# Shaping a minibinder for the mua-3 VWFA domain

The target is the VWFA domain of the *Caenorhabditis elegans* transmembrane cell adhesion receptor mua-3: DLVFLIDGSGSIGSYVFKNEVLRFVREFVELFEIGRSKTRVGLIQYSDQIRHEFDLDQYGDRDSLLKGISETQYLTGLTRTGAAIQHMVQEGFSERRGARPQQSDIARVAIILTDGRSQDNVTGPADSARKLSINTFAIGVTDHVLASELESIAGSPNRWFYVDKFKDLDTRLRSMI

The starting design, our first running best, is a 64-residue minibinder: GASEERRARTRRLRRRVEAFSRRVLARVDASSEDDEEERRRVSFQLIIIMIMMQIIEIMERALQ

The predicted pose of the binder on its target:
């Protein structure tokens, strides 16, 4: 089960949202085999509002999933990352929304893309996600994001990334190979 | 069985990620530092690879 939690606040900007964030999501999901018995993908956009763009069981093939991602409309608004993570924990990985029951064999992954400094606390919600075996990854898409916030979301130095630090990313990948 | 099917899907995912990684690293080697848009796009792709490598590890550990 794979859920993307994407920052749709006004500081992201329509260009970055459409041409970078949604492109990332599309390119990421193209690597998986999409299906009810394979990989299920959900998408949640947030700002000071939370919008379920689609649930885990809504798309059962790659082409419909890619179209659903591309049709995502930019919200604007403020940045409340903590509330968004808490909603993801409570609803985004719920069986009601197509998640499979928590089992040792089905990985739960959440990928959080954010541009900014949350107006609320992210630590509690991120800890709650990990307690439910949700593997969180955090991506800072602008240079305005606090590294400490990304680290709090991810819970591990290996699971957060800052897009503007190209050389650091290159070095980290080569060390993993 | 179901275990073998999950193992096979994980192996296929690994091969796709390896192929993707080769393409991205070629772009890194060919890219110019002066092209910030290209660098950002490649940065996103590097992140995809690193997250995918960790997801594969998670899936493999779940199968042990």
């Amino acid at each position: 089960d794979l859920v993307f939690l994407i920052d749709g606040s006004g500081s992201i900007g329509s260009y970055v949202f459409k041409n970078e964030v949604l492109r990332f999501v599309r390119e990421f999901v193209e690597l998986f085999e999409i299906g009810r018995s394979k990989t299920r993908v959900g998408l949640i956009q947030y700002s000071d509002q939370i919008r379920h763009e689609f649930d885990l069981d809504q798309y059962g093939d790659r082409d419909s999933l890619l179209k659903g991602i591309s049709e995502t409309q930019y919200l604007t608004g403020l940045t409340r990352t903590g509330a968004a993570i808490q909603h993801m924990v409570q609803e985004g990985f719920s069986e009601r929304r197509g998640a499979r029951p928590q089992q040792s064999d089905i990985a739960r992954v959440a990928i959080i893309l954010t541009d900014g400094r949350s107006q609320d606390n992210v630590t509690g919600p991120a800890d709650s996600a990990r307690k439910l075996s949700i593997n969180t990854f955090a991506i800072g898409v602008t240079d305005h994001v606090l590294a400490s916030e990304l680290e709090s979301i991810a819970g591990s130095p290996n699971r957060w990334f800052y897009v503007d630090k190209f050389k650091d990313l290159d070095t980290r990948l080569r060390s993993m190979i | 069985g179901a275990s073998e099917e999950r193992r096979a899907r994980t192996r296929r995912l690994r091969r796709r990620v390896e192929a993707f990684s080769r393409r991205v690293l070629a772009r890194v080697d060919a890219s110019s530092e002066d092209d910030e848009e290209e660098r950002r796009r490649v940065s996103f792709q590097l992140i995809i690879i690193m997250i995918m490598m960790q997801i594969i590890e998670i899936m493999e550990r779940a199968l042990q």

The binder's second helix lies along a hydrophobic target surface formed by helix residues F24, F28, L169 and L173 and strand residues F137, I139 and F161. Its first helix reaches charged target residues, including E33, D105 and R174. All structures and binding effects here are computed predictions, not laboratory measurements.

## R6M/Q54M

Does R6M/Q54M leave affinity intact? Yes, predicted affinity is about the same. Binder M6 trades a salt bridge with target D105 for contact with I106, while binder M54 gives up hydrogen bonds and reaches target M176. Nonpolar contact may offset the polar losses. Like any tie, this leaves the running best unchanged.

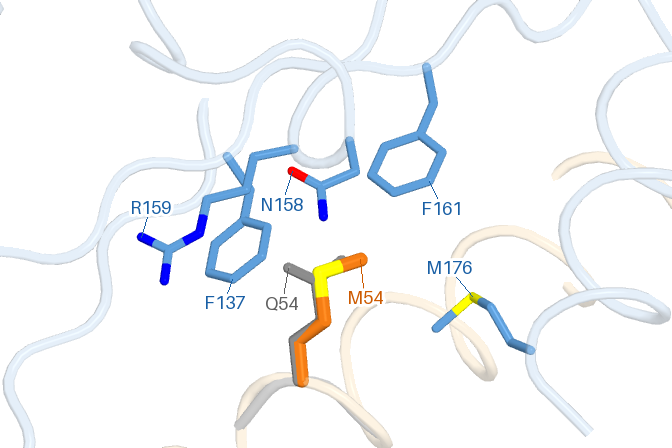
Q54M near target F137, N158 and M176, with the old side chain gray, the new one orange and target residues blue. These views use one predicted model apiece and draw its polar contacts as dashes; some don't hold up in repeat predictions, and the text doesn't count them.

## R6K/R16Y/I49Y/M52Y

Does R6K/R16Y/I49Y/M52Y damage the interface? Yes, predicted binding suffers greatly. Binder Y16 lacks arginine's hydrogen bonds to the target backbone, and Y52 gains one but loses target F28. Tyrosine may be too bulky or polar at 52, though the swaps cannot be separated.

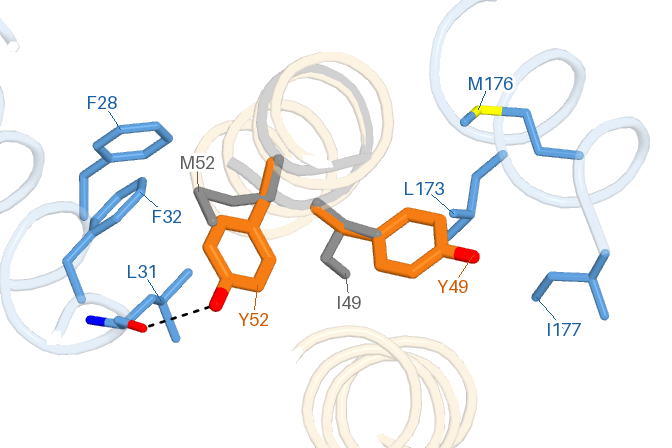
M52Y and I49Y near target F28, L31, F32 and L173.

## S43A/L46A/I48T/I55V

Is S43A/L46A/I48T/I55V at least as good as the running best? Yes, it is predicted to match it. Binder A43 drops a hydrogen bond, A46 only grazes target L173, T48 keeps just target F28, and V55 shifts toward target F137. These positions apparently tolerate smaller side chains.

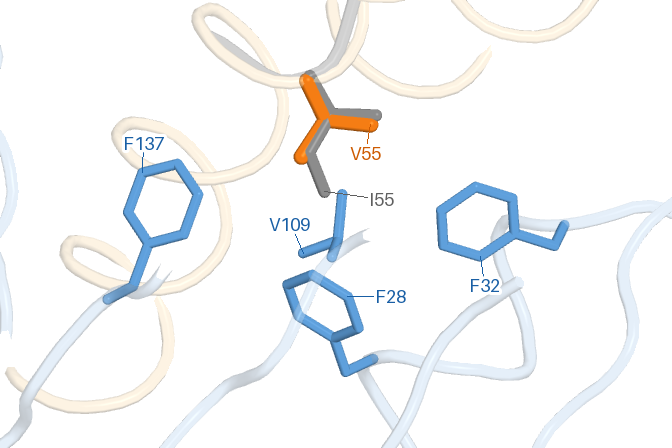
I55V among target F28, F32, V109 and F137.

## I47T/I48Q/M50L/M52L

What does I47T/I48Q/M50L/M52L mean for binding? Computed binding is essentially unaltered. Binder L50 keeps all of methionine's partners, T47 still meets target I139 and F161, and both Q48 and L52 touch target F28. Enough of the hydrophobic surface probably stays covered.

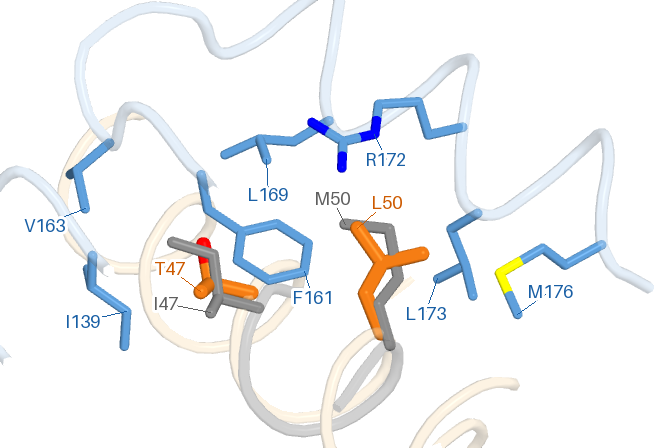
M50L and I47T near target I139, F161, L169 and L173.

## L13F/R39V/S43F/F44M

Does affinity survive L13F/R39V/S43F/F44M intact? No, predicted affinity drops. Binder F44 spans target E20, F24, V141 and V163, whereas M44 reaches only F24. Binder V39 leaves target F166, and F43 replaces a hydrogen-bonding serine with a bulky ring. Reduced coverage at 44 is one plausible cause.

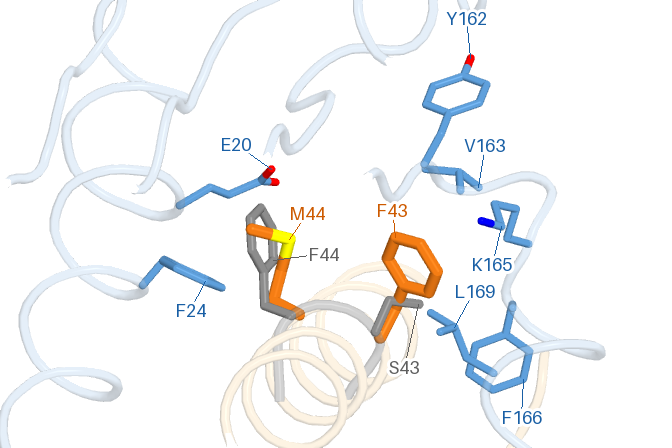
F44M and S43F near target E20, F24, V163 and F166.

## D29E/R40F/M50R/I58H

Can you tell whether D29E/R40F/M50R/I58H harms the interface? Binding is expected to suffer. Binder F40 cannot form arginine's salt bridges with target E20 and D164. Binder R50 loses target L169 and L173 and brings positive charge near target R172. Either change could be costly.

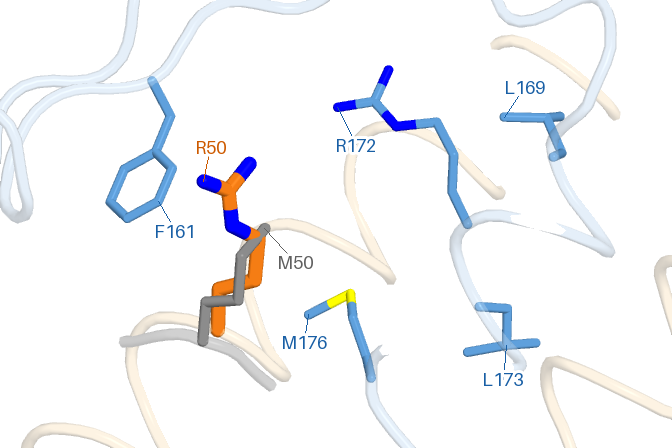
M50R near target F161, L169, R172, L173 and M176.

## V28L/D29I/R40G/M50R

Does V28L/D29I/R40G/M50R measure up to the running best? No, it is predicted to fall short. Binder I29 and G40 forfeit their salt bridges, and R50 again sits near target R172. Since positions 40 and 50 change together once more, neither can take the blame alone.

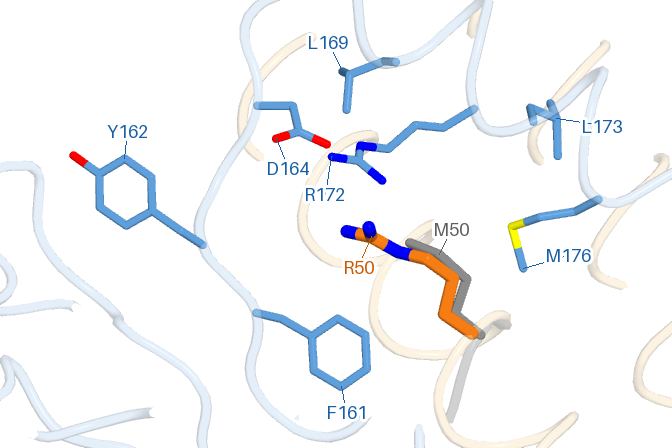
M50R with target F161, Y162, R172 and M176.

## R9E/I55V

How does R9E/I55V affect binding? Predicted binding is enhanced, and this mutant becomes the running best. Binder V55 exchanges target F28 for F137. Binder E9 sits near the like-charged target E33, which gains a salt bridge with binder R16. Binder I58 and L63 pick up target F137 and D105, respectively.

These indirect gains may matter, since E9's own contacts do not explain the result and I55V has already appeared in a tie.

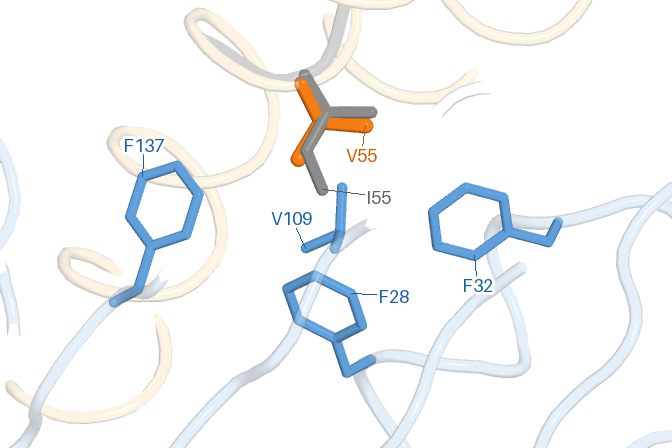
I55V beside target F28, F32, V109 and F137.

## R39M/L46S

Does R39M/L46S preserve affinity? Yes, modelled affinity holds. Binder M39 rests against target F166 as arginine does, suggesting that this contact needs no charge. Binder S46 gives up target F166, L169 and D170, another sign that position 46 is forgiving.

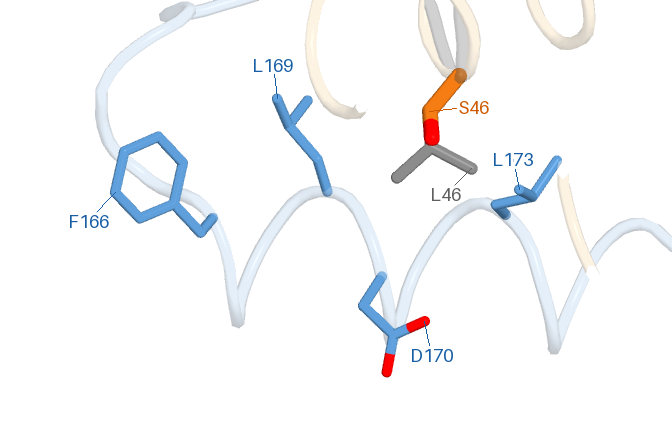
L46S near target F166, L169, D170 and L173.

## R6H/A62Y

Would R6H/A62Y damage the interface? Yes, computed binding weakens. Binder Y62 adds contact with target A107, but H6 loses the salt bridge to target D105, and the recent gains at binder R16, I58 and L63 disappear. R6M loses that bridge in a tie, so the wider losses may matter more.

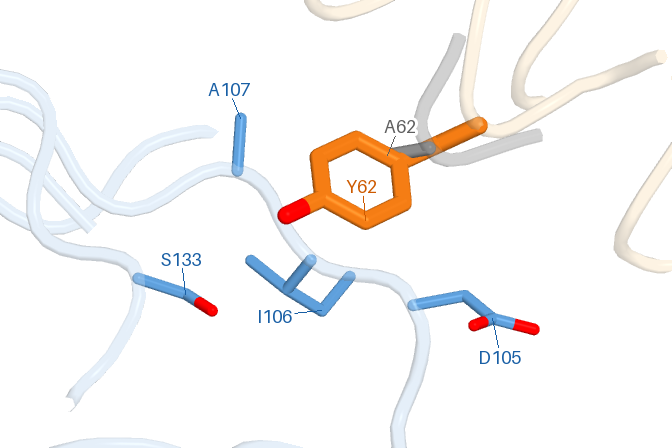
A62Y near target D105, I106 and A107.

## E37R/L46I/Q54V/A62L

Does E37R/L46I/Q54V/A62L clear the bar set by the running best? Yes, the predictions put them level. Binder R37 hydrogen-bonds to target Y15, I46 meets target L169 and L173, and L62 reaches target A107. Binder V54 retains only target F137, so glutamine's hydrogen bonds again look dispensable.

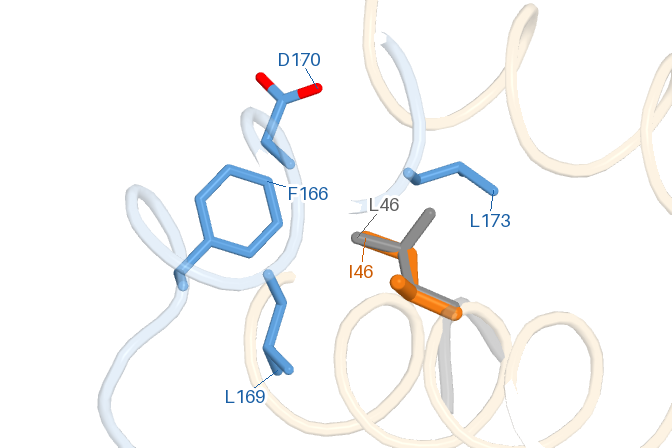
L46I beside target F166, L169, D170 and L173.

## R16M/E37M/R39I/I47Y

What is the consequence of R16M/E37M/R39I/I47Y? Predicted binding is sharply reduced. Binder M16 loses the salt bridge to target E33. Binder Y47 hydrogen-bonds to the target backbone but leaves F24, while binder R40 loses its bridge to target D164. A large ring at 47 may unseat the helix, outweighing the new bonds.

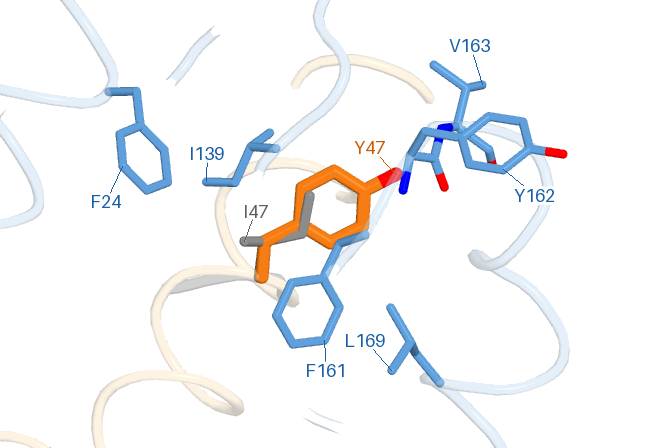
I47Y among target F24, I139, F161, Y162 and V163.

## L13F/R39Q/R40L/I47L

Is affinity intact after L13F/R39Q/R40L/I47L? No, it is predicted to drop. Binder L40 still touches target E20 and V163 but makes no salt bridges or hydrogen bond, and L47 loses target V163 and L169. Binder F13 and Q39 keep their partners, which points tentatively to 40 or 47.

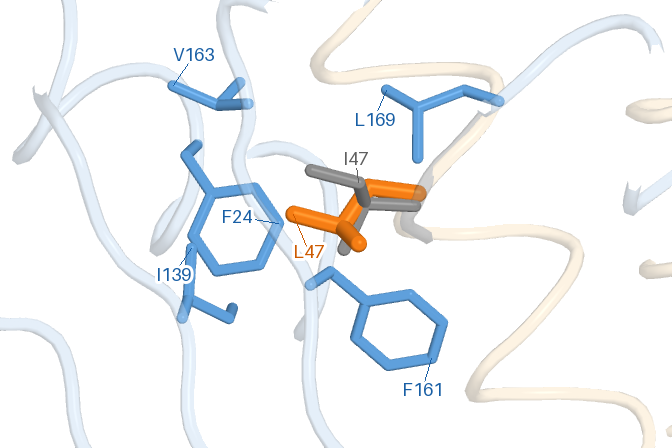
I47L among target F24, I139, F161, V163 and L169.

## R39M/S43A

Does R39M/S43A hurt the interface? No, binding is expected to hold. Binder M39 stays against target F166, and A43 against target V163. Serine's hydrogen bond to the V163 backbone disappears, so it probably contributes little.

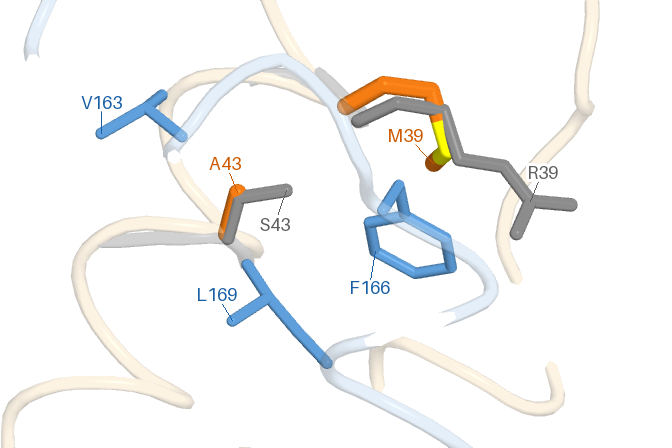
S43A and R39M near target V163, F166 and L169.

## R12P/D29N

Is R12P/D29N at least the equal of the running best? No, its predicted binding falls short. The swaps remove salt bridges to target E33 and R174, and binder R6 loses its bridge to target D105. Proline, lacking a backbone amide hydrogen, may also distort the first helix.

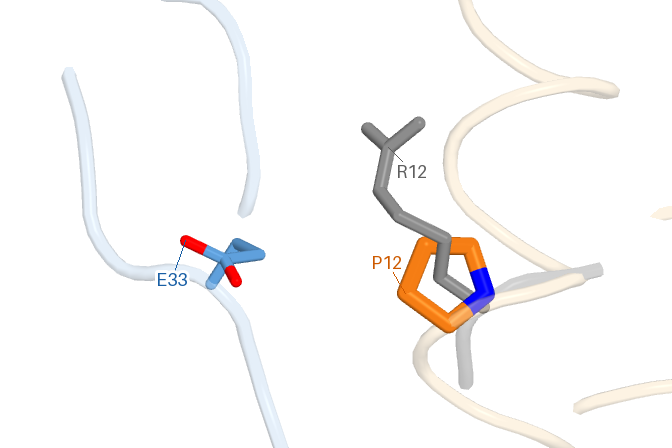
R12P near target E33.

## R6H/R40Y/M50Y/I51Y

How would you sum up the effect of R6H/R40Y/M50Y/I51Y? Modelled binding is greatly reduced. Salt bridges vanish at binder positions 6 and 40, and Y50 loses target L169. Binder Y51 finds hydrogen bonds to the target backbone but leaves I111. Adjacent tyrosines may crowd the hydrophobic centre.

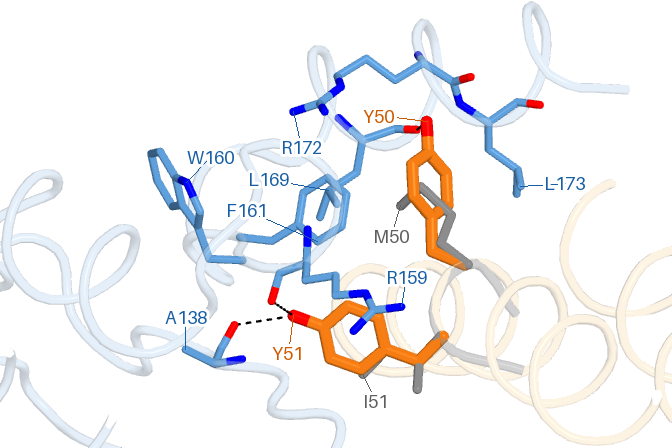
I51Y and M50Y near target A138, R159, F161 and L169.

## S21G/R41H/V42L/S43A

Does S21G/R41H/V42L/S43A leave affinity unchanged? No, predicted affinity actually increases, making this the running best. Binder R41 sits near the likewise positive target R23, whereas H41 hydrogen-bonds to target R23 and E27. Binder G21 has no stable target contact, and L42 and A43 keep their neighbours. Replacing repulsion with hydrogen bonds is a plausible explanation, although R41H is not tested alone.

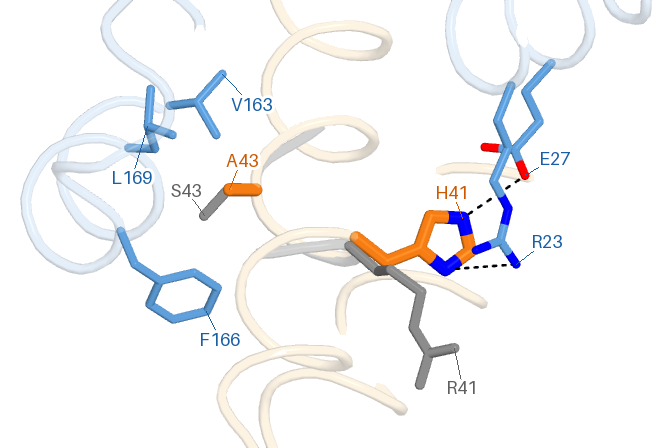
R41H and S43A near target R23, E27 and V163.

## What this target wants from a binder

The overall best carries R9E/S21G/R41H/V42L/S43A/I55V and is predicted to bind far better than the start: GASEERRAETRRLRRRVEAFGRRVLARVDASSEDDEEERRHLAFQLIIIMIMMQVIEIMERALQ

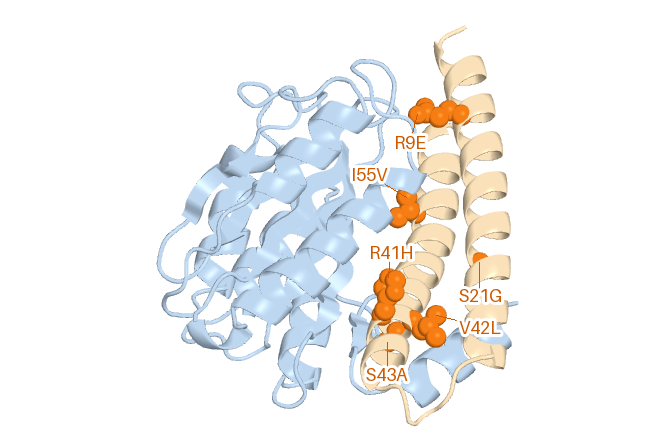
The final complex, with the target pale blue, the binder pale orange and side chains that differ from the start as orange spheres.

The predictions favor a hydrophobic face on the binder's second helix: aromatic F44 against target F24, followed by aliphatic or methionine side chains at 47, 48, 50, 51, 52 and 55. Smaller or polar residues are tolerated at some of these positions, as with T47 and T48, and binder positions 46 and 54 are permissive.

Around that face, they favor binder R40 paired with target E20 and D164, a hydrogen-bonding histidine at 41 beside target R23 and E27, and a small residue at 43. On the first helix, binder R12, R16 and D29 appear worth keeping for their polar contacts.

They disfavor mutants that remove binder R40, put arginine at 50 near target R172, introduce proline at 12, or place tyrosines in the hydrophobic face. Because every mutant combines swaps, these preferences for individual positions remain inferences.